A cysteine, the first of the adjacent pair that gives the family its name, sits in the middle of the binding site on this C-C motif chemokine from a cartilaginous fish. The binder is a nanobody of 125 residues. Everything said here about structures and binding comes from computation, not measurement.

Target: MSALRKLVVTLLFSMLMLNMLDDSAFALDCCLRYSNKRLPFRLISGYVQQQSNEICDIDAIVFYTVGDQAICANPDSRWVKVALKLMSKKLEEMSLD

Starting binder: EVQLVESGGGLVQPGGSLRLSCAASGVTYDDNMMGWFRQAPGKGREFVATHLEIGGRDRTNYADSVKGRFTISRDNAGNSVYLQMNSLRAEDTAVYYCLFAYASYEYGYLFASYWGQGTQVTVSS

Predicted structure:
């Protein structure tokens, strides 16, 4: 079964995945406001940075917890800056292992 | 499992009006956002208007290009959203998509978004 058939299947899968991101799986998972909660560093499993857009019009750090919840945090707050510094160190240590 | 049914699109002359409707079924939480995006030929999907119901309050937001001409509203049950489009222009020609997303007041984010299949609006002289 030829490389052309594999290429066509790969291209169709990629187009399907892009359509799902655009039409049904488009992520509106974004921060509308900052949570009042502070997270203990141990509970943070990861993060992404959100830039302001027309739907979610604030800049935010989205922290993900080990319990699969997302917490919206102010990038300018001290606890967030400390948490990001600690996450950077933790990720560096994991990649050296 | 939210399902969205859109209606109200059509052909209209510049300066005319149309009213879009979107009915949501399967809604299980009061805190949610409904709204409208549009996609013109050869362009990406563009924000038009949203109505956010969160924490017992509501908030609307509009793209600058439609402020003063378009009005978003919701029925009392909160499961239908409407877009009143006045003073229509050729540049408003697009497929209009209904949006629904759940909102978390406690954690500050939107999640679990759903889209309608779209309704065509054509503004032509």
């Amino acid at each position: 079964m030829s490389a052309l058939r594999k290429l066509v299947v790969t291209l169709l899968f990629s187009m399907l995945m892009l359509n799902m991101l655009d039409d049904s799986a488009f992520a509106l998972d974004c921060c509308l406001r900052y949570s009042n909660k502070r997270l203990p560093f141990r509970l943070i499993s990861g993060y992404v940075q959100q830039q302001s857009n027309e739907i979610c019009d604030i800049d935010a750090i989205v922290f993900y917890t080990v319990g699969d919840q997302a917490i919206c945090a102010n990038p300018d707050s001290r606890w967030v800056k400390v948490a990001l510094k600690l996450m950077s160190k933790k990720l560096e240590e994991m990649s050296l292992d | 499992e939210v399902q969205l049914v859109e209606s109200g699109g059509g052909l209209v002359q510049p300066g005319g009006s149309l009213r879009l409707s979107c009915a949501a079924s399967g809604v299980t939480y009061d805190d949610n956002m409904m709204g409208w995006f549009r996609q013109a030929p050869g362009k990406g999907r563009e924000f038009v208007a949203t109505h956010l119901e969160i924490g017992g309050r509501d908030r609307t937001n509009y793209a600058d290009s439609v402020k003063g001409r378009f009005t978003i509203s919701r029925d009392n049950a909160g499961n239908s959203v409407y877009l009143q489009m006045n003073s229509l222009r050729a540049e408003d020609t697009a497929v209009y998509y209904c949006l629904f997303a759940y909102a978390s007041y406690e954690y500050g984010y939107l999640f679990a978004s759903y889209w309608g299949q779209g309704t065509q609006v054509t503004v032509s002289s």

Numbering runs sequentially along each chain, with no antibody scheme. The binder's CDR3 loop lies along the target's stretch from Leu28 to Lys37 and a strand ending at Cys72, while its framework meets Glu54 and Ile55. Each design is built on the current lead and compared with it, beginning with the starting binder.

In CDR3, Tyr107 rests against the target's Lys37, Gln69 and Ile71, hydrogen-bonds to Gln69 and pairs its backbone with Cys72. Is p.Tyr107Asp predicted to bind worse than the current lead?

Result: Yes, worse, and no reliable pose emerges. A short, charged side chain may be ill suited to lying against Ile71.

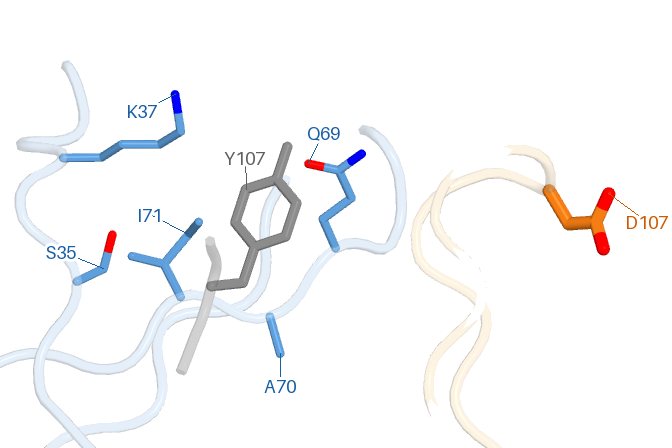
The p.Tyr107Asp substitution on the earlier pose near target Lys37, Gln69 and Ile71, with the old side chain gray, the new one orange and target residues blue. The close-ups each come from a single predicted structure, whose polar contacts are dashed; the text follows the consensus of the predictions, so the two can differ.

Next door, Gly108 forms backbone hydrogen bonds with the target's Leu32 and Arg33. After p.Gly108Ile, does predicted binding go down?

Result: Yes, it goes down, and the binder's placement becomes uncertain. Backbones this close probably leave little room for a side chain.

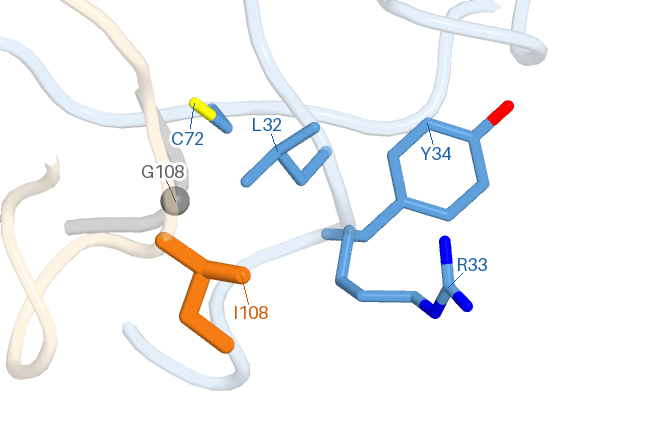
The p.Gly108Ile substitution beside target Leu32, Arg33 and Cys72.

Back at Tyr107, whose ring meets the target's Lys37, Gln69 and Ile71, does p.Tyr107Asn cost any predicted binding?

Result: No cost; binding holds, and the current lead stays. Asn107 hydrogen-bonds to Lys37 and Gln69 and keeps the Ile71 and Cys72 contacts, so a neutral amide seems acceptable where aspartate is not. However, the pose shifts, trading target Glu54 and Ile55 for Phe13 and Met17, which clouds the comparison.

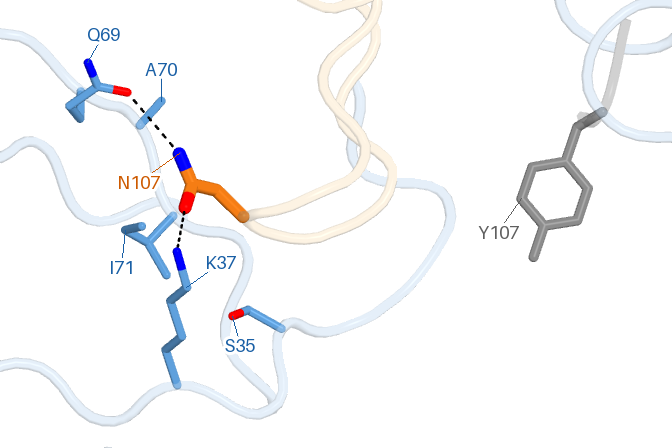
The p.Tyr107Asn substitution on the new pose near target Lys37, Gln69 and Ile71.

Glu106 in CDR3 forms a salt bridge with the target's Lys37 and a backbone hydrogen bond to Ser35. What is the computed verdict on p.Glu106Trp: tighter, looser or the same?

Result: Looser, with no dependable pose. Tryptophan removes the charge that complements Lys37 and adds bulk, and either could be responsible.

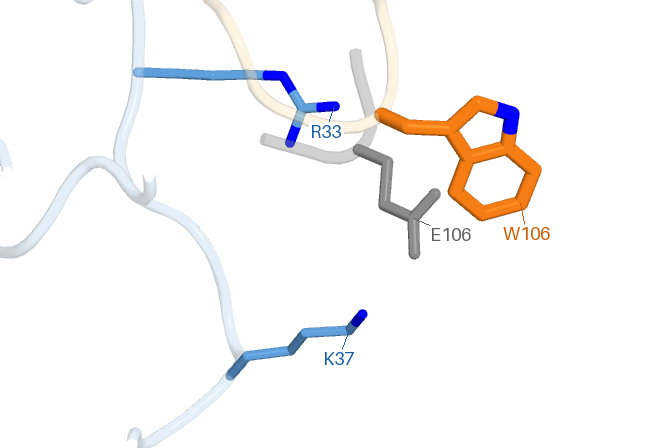
The p.Glu106Trp substitution near target Arg33 and Lys37.

Tyr109, also in CDR3, leans on the target's Ala70. Which way does p.Tyr109Leu shift predicted affinity?

Result: Upward, and this becomes the current lead. Leu109 reaches both Ala70 and Cys72, perhaps fitting this nonpolar patch more easily in the present loop. Contacts elsewhere also rearrange, with binder Leu99 gaining target Phe26.

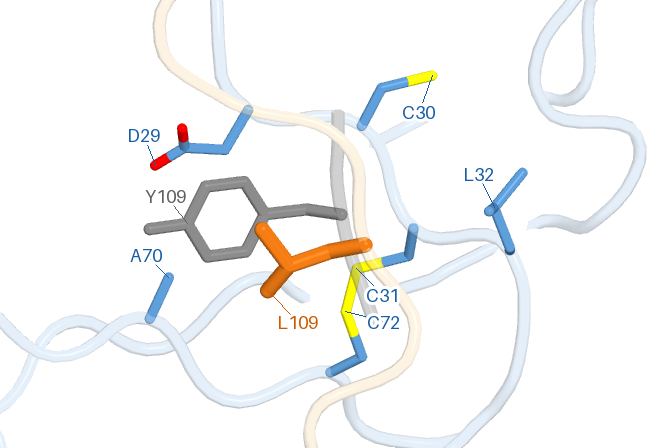
The p.Tyr109Leu substitution near target Cys30, Ala70 and Cys72.

The binder's Leu110 pairs its backbone with the target's Cys30 and presses against Leu32 and Cys56. Is p.Leu110Val predicted to bind worse?

Result: Yes, far worse, and no trustworthy pose is found. The shorter valine may leave the space toward Cys56 unfilled.

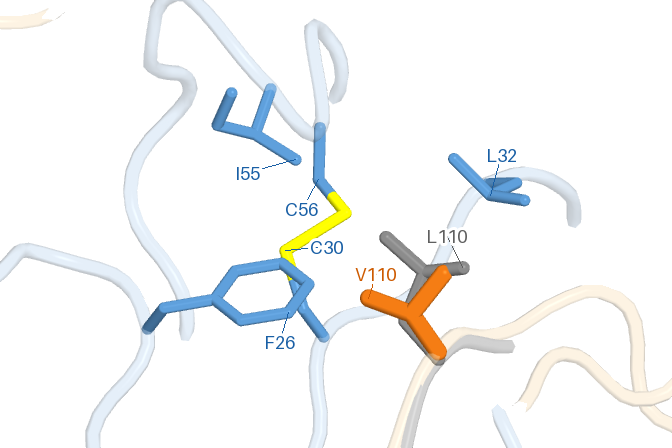
The p.Leu110Val substitution on the earlier pose near target Cys30, Leu32 and Cys56.

The binder's Gly108, Leu109 and Leu110 together contact the target's Cys30, Leu32, Arg33, Cys56, Ala70 and Cys72. After p.Gly108Tyr, p.Leu109Arg and p.Leu110Asp, does modelled binding go down?

Result: Yes, steeply, leaving no credible pose. Bulk in a tight spot and charges on nonpolar surfaces are both plausible causes, but their shares cannot be separated.

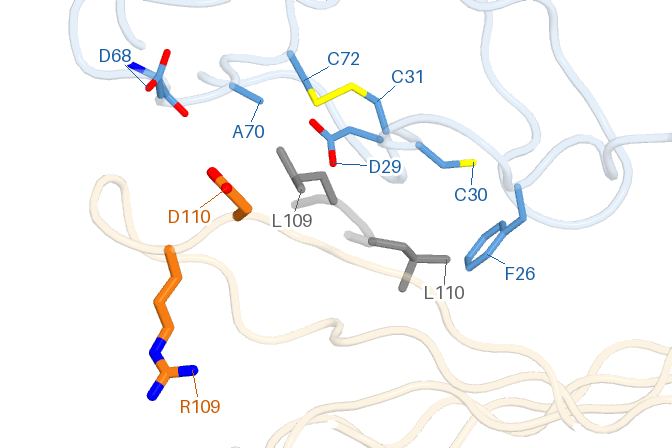
The p.Leu110Asp and p.Leu109Arg substitutions on the earlier pose near target Cys30, Ala70 and Cys72.

Ser104 in CDR3 only grazes the target's Arg33. Does p.Ser104Tyr cost any predicted binding?

Result: Yes, a great deal is lost, and the pose is unresolved. So slight a contact does not explain this; the large ring may disturb the loop's shape.

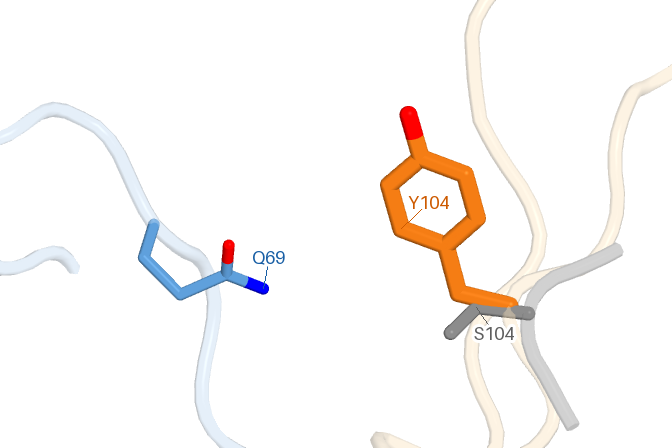
The p.Ser104Tyr substitution on the earlier pose near target Gln69.

Over in CDR2, Thr50 sits against the target's Ile55. Is p.Thr50Tyr predicted to be tighter, looser or the same?

Result: Tighter, and it takes over as the current lead. Tyr50 still meets Ile55, perhaps covering it more fully. The contacts do not readily explain the gain, since binder Met33 leaves Ile55 and Leu109 loosens from Ala70 and Cys72.

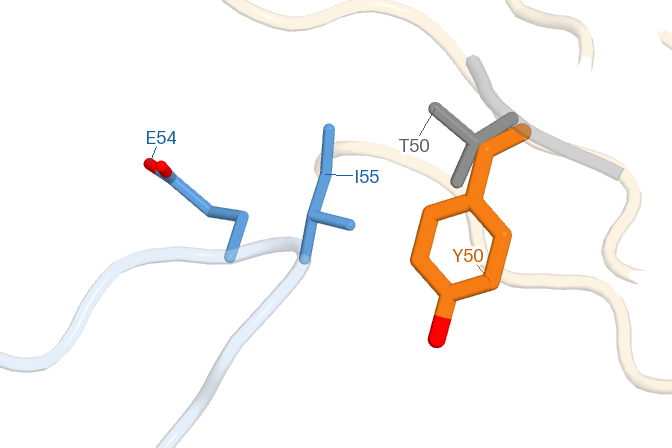
The p.Thr50Tyr substitution beside target Glu54 and Ile55.

The binder's Leu109 now just brushes the target's Asp29 to Leu32, Ala70 and Cys72. In which direction does p.Leu109Phe move predicted affinity?

Result: Downward. Phe109 settles against Asp29, Cys30, Cys31, Val62, Ala70 and Cys72, but binder Leu110 loses Cys56. Better packing at one position may come at its neighbour's expense.

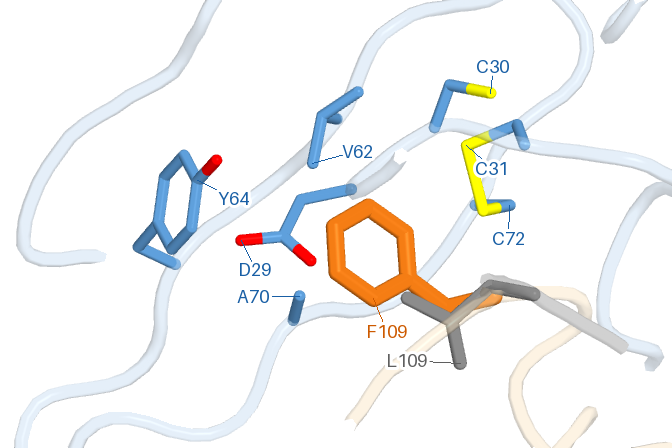
The p.Leu109Phe substitution among target Cys30, Cys31, Val62, Ala70 and Cys72.

Phe111 in CDR3 makes glancing contact with the target's Leu28 and Asp29. Is p.Phe111Thr expected to bind worse?

Result: Yes, far worse. Thr111 has no lasting target contact, and binder Leu110 stops packing against Cys30 and Cys56. The ring probably supports the loop from within.

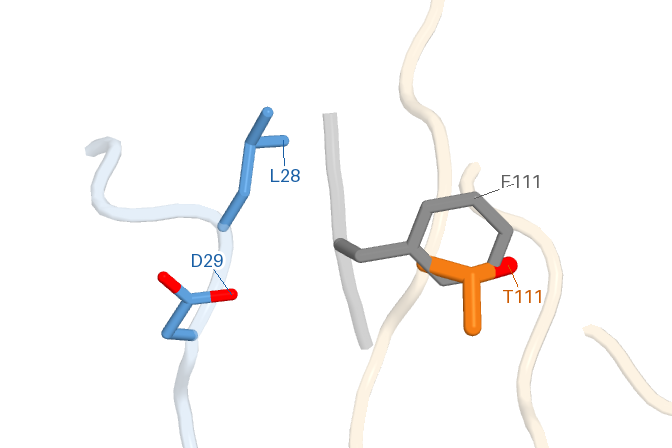
The p.Phe111Thr substitution near target Leu28 and Asp29.

In the binder, Ser104 now has no persistent target contact, Tyr105 makes a backbone hydrogen bond to the target's Arg33, and Leu110 meets Cys30, Leu32 and Cys56. After p.Ser104Asp, p.Tyr105Glu and p.Leu110Val, does predicted binding go down?

Result: Yes, sharply, with no reliable pose. The valine is a suspect given its earlier showing, though the added acids may contribute.

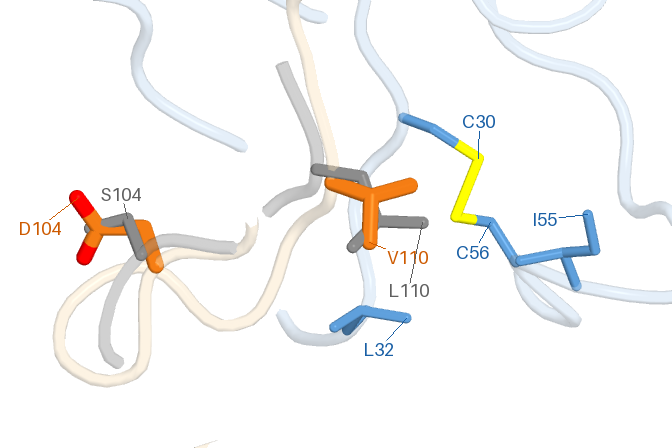
The p.Leu110Val and p.Ser104Asp substitutions on the earlier pose, with target Cys30, Leu32 and Cys56.

With Tyr50 in place and Leu110 against the target's Cys30, Leu32 and Cys56, does p.Leu110Val alone cost any computed binding?

Result: Yes, much is lost. Val110 keeps the backbone bond to Cys30 and touches Leu28 and Leu32, but misses Cys56, again suggesting too short a reach in this loop.

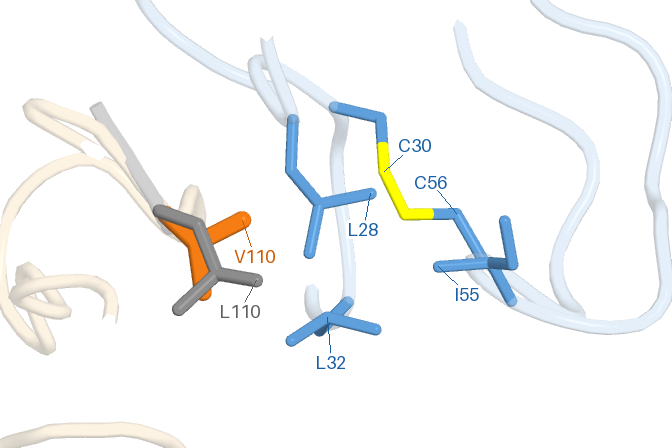
The p.Leu110Val substitution among target Leu28, Cys30, Leu32 and Cys56.

In CDR3, Ala103 has no regular target contact, Leu109 skims the target's cysteine pair, Ala70 and Cys72, and Leu110 meets Cys30, Leu32 and Cys56. What is the predicted verdict on p.Ala103Val, p.Leu109Phe and p.Leu110Val together?

Result: Tighter, and all three enter the current lead. The pose shifts: Val103 meets Leu32, Phe109 covers the patch from Asp29 to Val62, Ala70 and Cys72, and Val110 touches Leu28 and Leu32. In CDR2, Tyr50 gains a hydrogen bond to target Asp57, Ile54 reaches Arg33, and Arg59 bonds to the Leu32 backbone. Phe109 and Val110 each lose ground alone, so the fit appears cooperative, and no single substitution earns the credit.

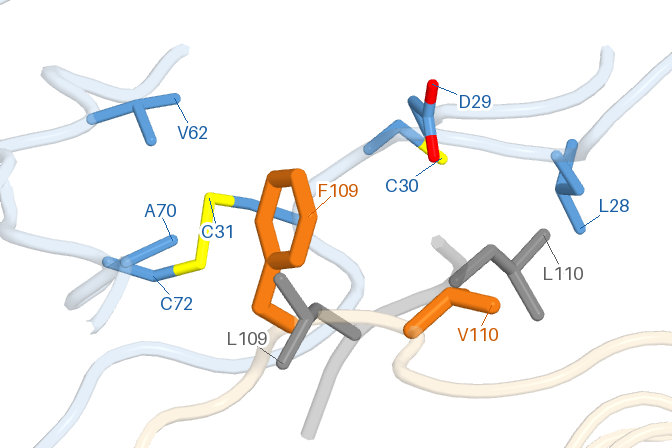
The p.Leu109Phe and p.Leu110Val substitutions near target Leu28, Cys30, Val62 and Cys72.

The binder's Gly108 still bonds to the backbone of the target's Leu32 and Arg33. Which way does p.Gly108Gln shift expected affinity?

Result: Far downward. Gln108 lies against Arg33 but loses the backbone bond to it, and the new CDR2 contacts disappear. As with isoleucine, the side chain probably crowds the interface.

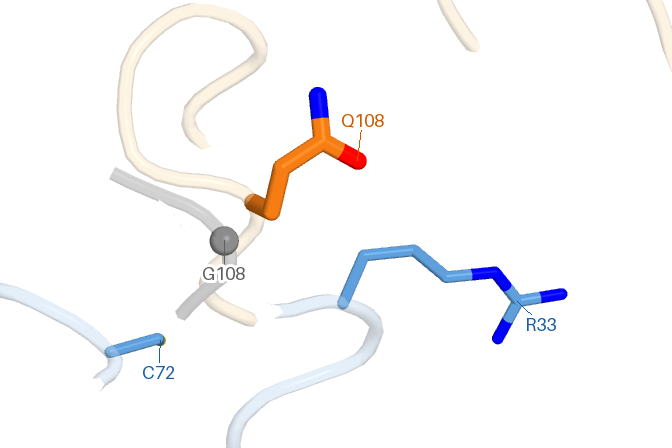
The p.Gly108Gln substitution near target Arg33 and Cys72.

The binder's Phe109 nestles among the target's Asp29, Cys30, Cys31, Val62, Ala70 and Cys72. Is p.Phe109Tyr predicted to bind worse?

Result: No, they are comparable, and Phe109 stays. Tyr109 keeps the packing and adds a hydrogen bond to Asp29, which may only repay the cost of taking a polar group out of water.

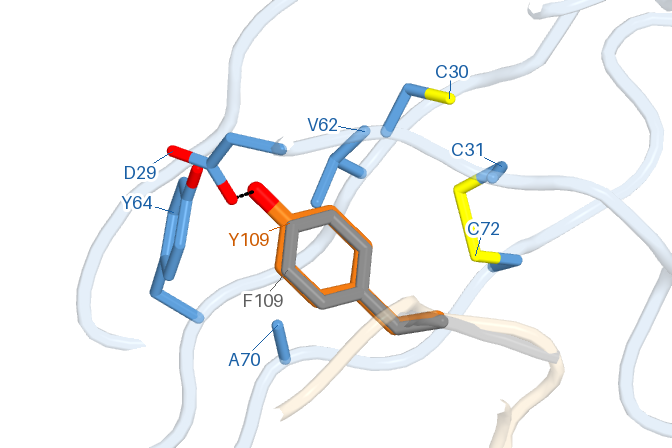
The p.Phe109Tyr substitution among target Asp29, Cys30, Val62 and Cys72.

In CDR2, Tyr50 touches the target's Ile55 and hydrogen-bonds to Asp57, while Arg59 bonds to the Leu32 backbone and forms a salt bridge with Asp57. Ser113 in CDR3 grazes Ala27 and Leu28. After p.Tyr50Phe, p.Arg59Gly and p.Ser113Thr, does predicted binding go down?

Result: Yes, a long way. Phe50 retains Ile55 and Thr113 gains a hydrogen bond to the Leu28 backbone, but Gly59 holds nothing. Leaving Asp57 without its partners is a likely cause, though no substitution is isolated.

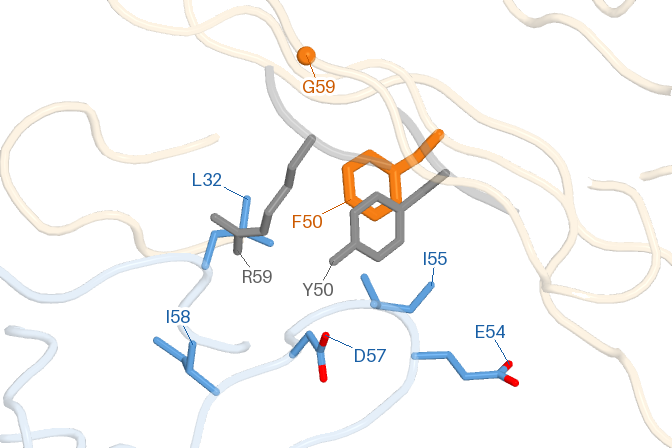
The p.Tyr50Phe and p.Arg59Gly substitutions near target Leu32, Ile55 and Asp57.

The binder's Tyr50 engages the target's Ile55 and Asp57, Glu106 engages Ser35 and Lys37, and Ser113 lightly meets Ala27 and Leu28. Do p.Tyr50Val, p.Glu106Gly and p.Ser113Thr cost any modelled binding?

Result: Yes, the loss is large. Val50 keeps only Ile55, Gly106 loses hold of the target, and Thr113 rests on Leu28. Binder Arg59 also releases Asp57, so the combined loss of polar anchors may be responsible.

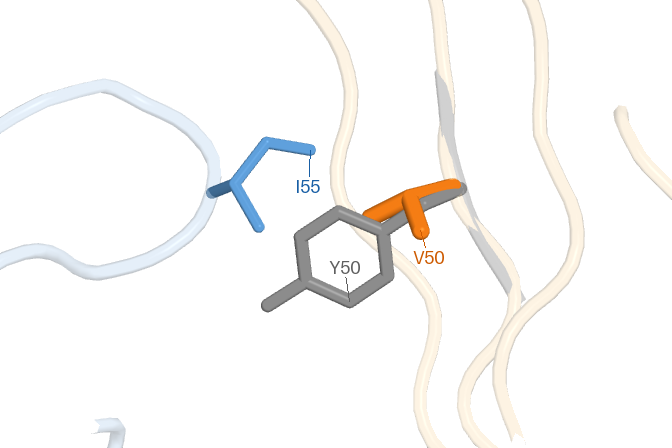
The p.Tyr50Val substitution on the new pose beside target Ile55.

The binder's Tyr50 offers its ring to the target's Ile55 and its hydroxyl to Asp57. Is p.Tyr50Arg predicted to be tighter, looser or the same?

Result: Tighter, making it the current lead. Arg50 forms a salt bridge with Asp57 and a hydrogen bond to the Ile55 backbone, while binder Met33 packs against Leu32 and Ile55. A positive charge plausibly suits this acidic part of the target.

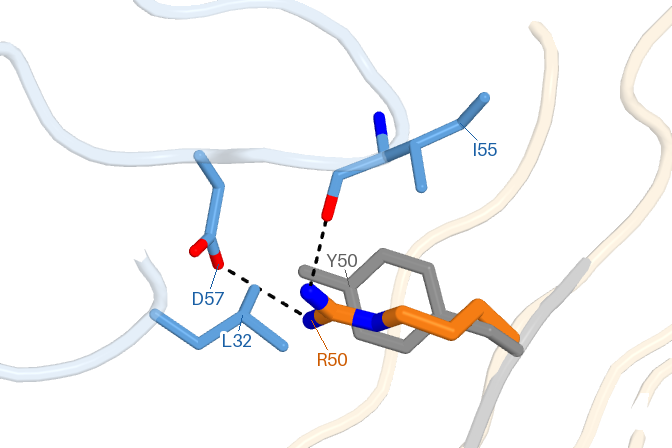
The p.Tyr50Arg substitution on the new pose near target Leu32, Ile55 and Asp57.

That design is the best overall, carrying p.Thr50Arg, p.Ala103Val, p.Tyr109Phe and p.Leu110Val. It is predicted to bind far better than the starting binder, with a confidently modelled interface.

Final binder: EVQLVESGGGLVQPGGSLRLSCAASGVTYDDNMMGWFRQAPGKGREFVARHLEIGGRDRTNYADSVKGRFTISRDNAGNSVYLQMNSLRAEDTAVYYCLFAYVSYEYGFVFASYWGQGTQVTVSS

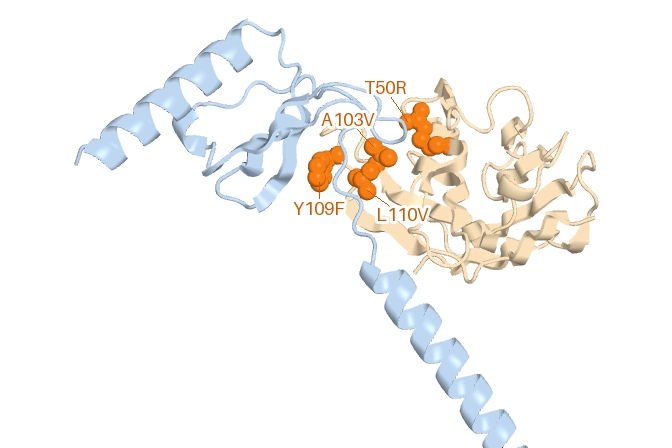
The whole final complex, with the target pale blue, the binder pale orange and side chains that differ from the start as orange spheres.

The predictions favor a CDR3 that pairs its backbone with the target's Cys30, Leu32 and Cys72, with glycine at binder position 108. They favor nonpolar packing around those residues, chosen as a set: Val103, a ring at 109 and Val110 work together, whereas valine at 110 fares badly beside Ala103 and Leu109.

Around that core, they favor complementary charges: binder Glu106 for target Lys37, and Arg50 and Arg59 for Asp57. Binder position 107 takes tyrosine or, less certainly, asparagine, while Met33, Phe37 and Phe47 cover target Ile55. They disfavor side chains at 108, aspartate at 107, bulky rings at 104 and 106, and loss of the ring at 111, even though positions 104 and 111 hardly contact the target.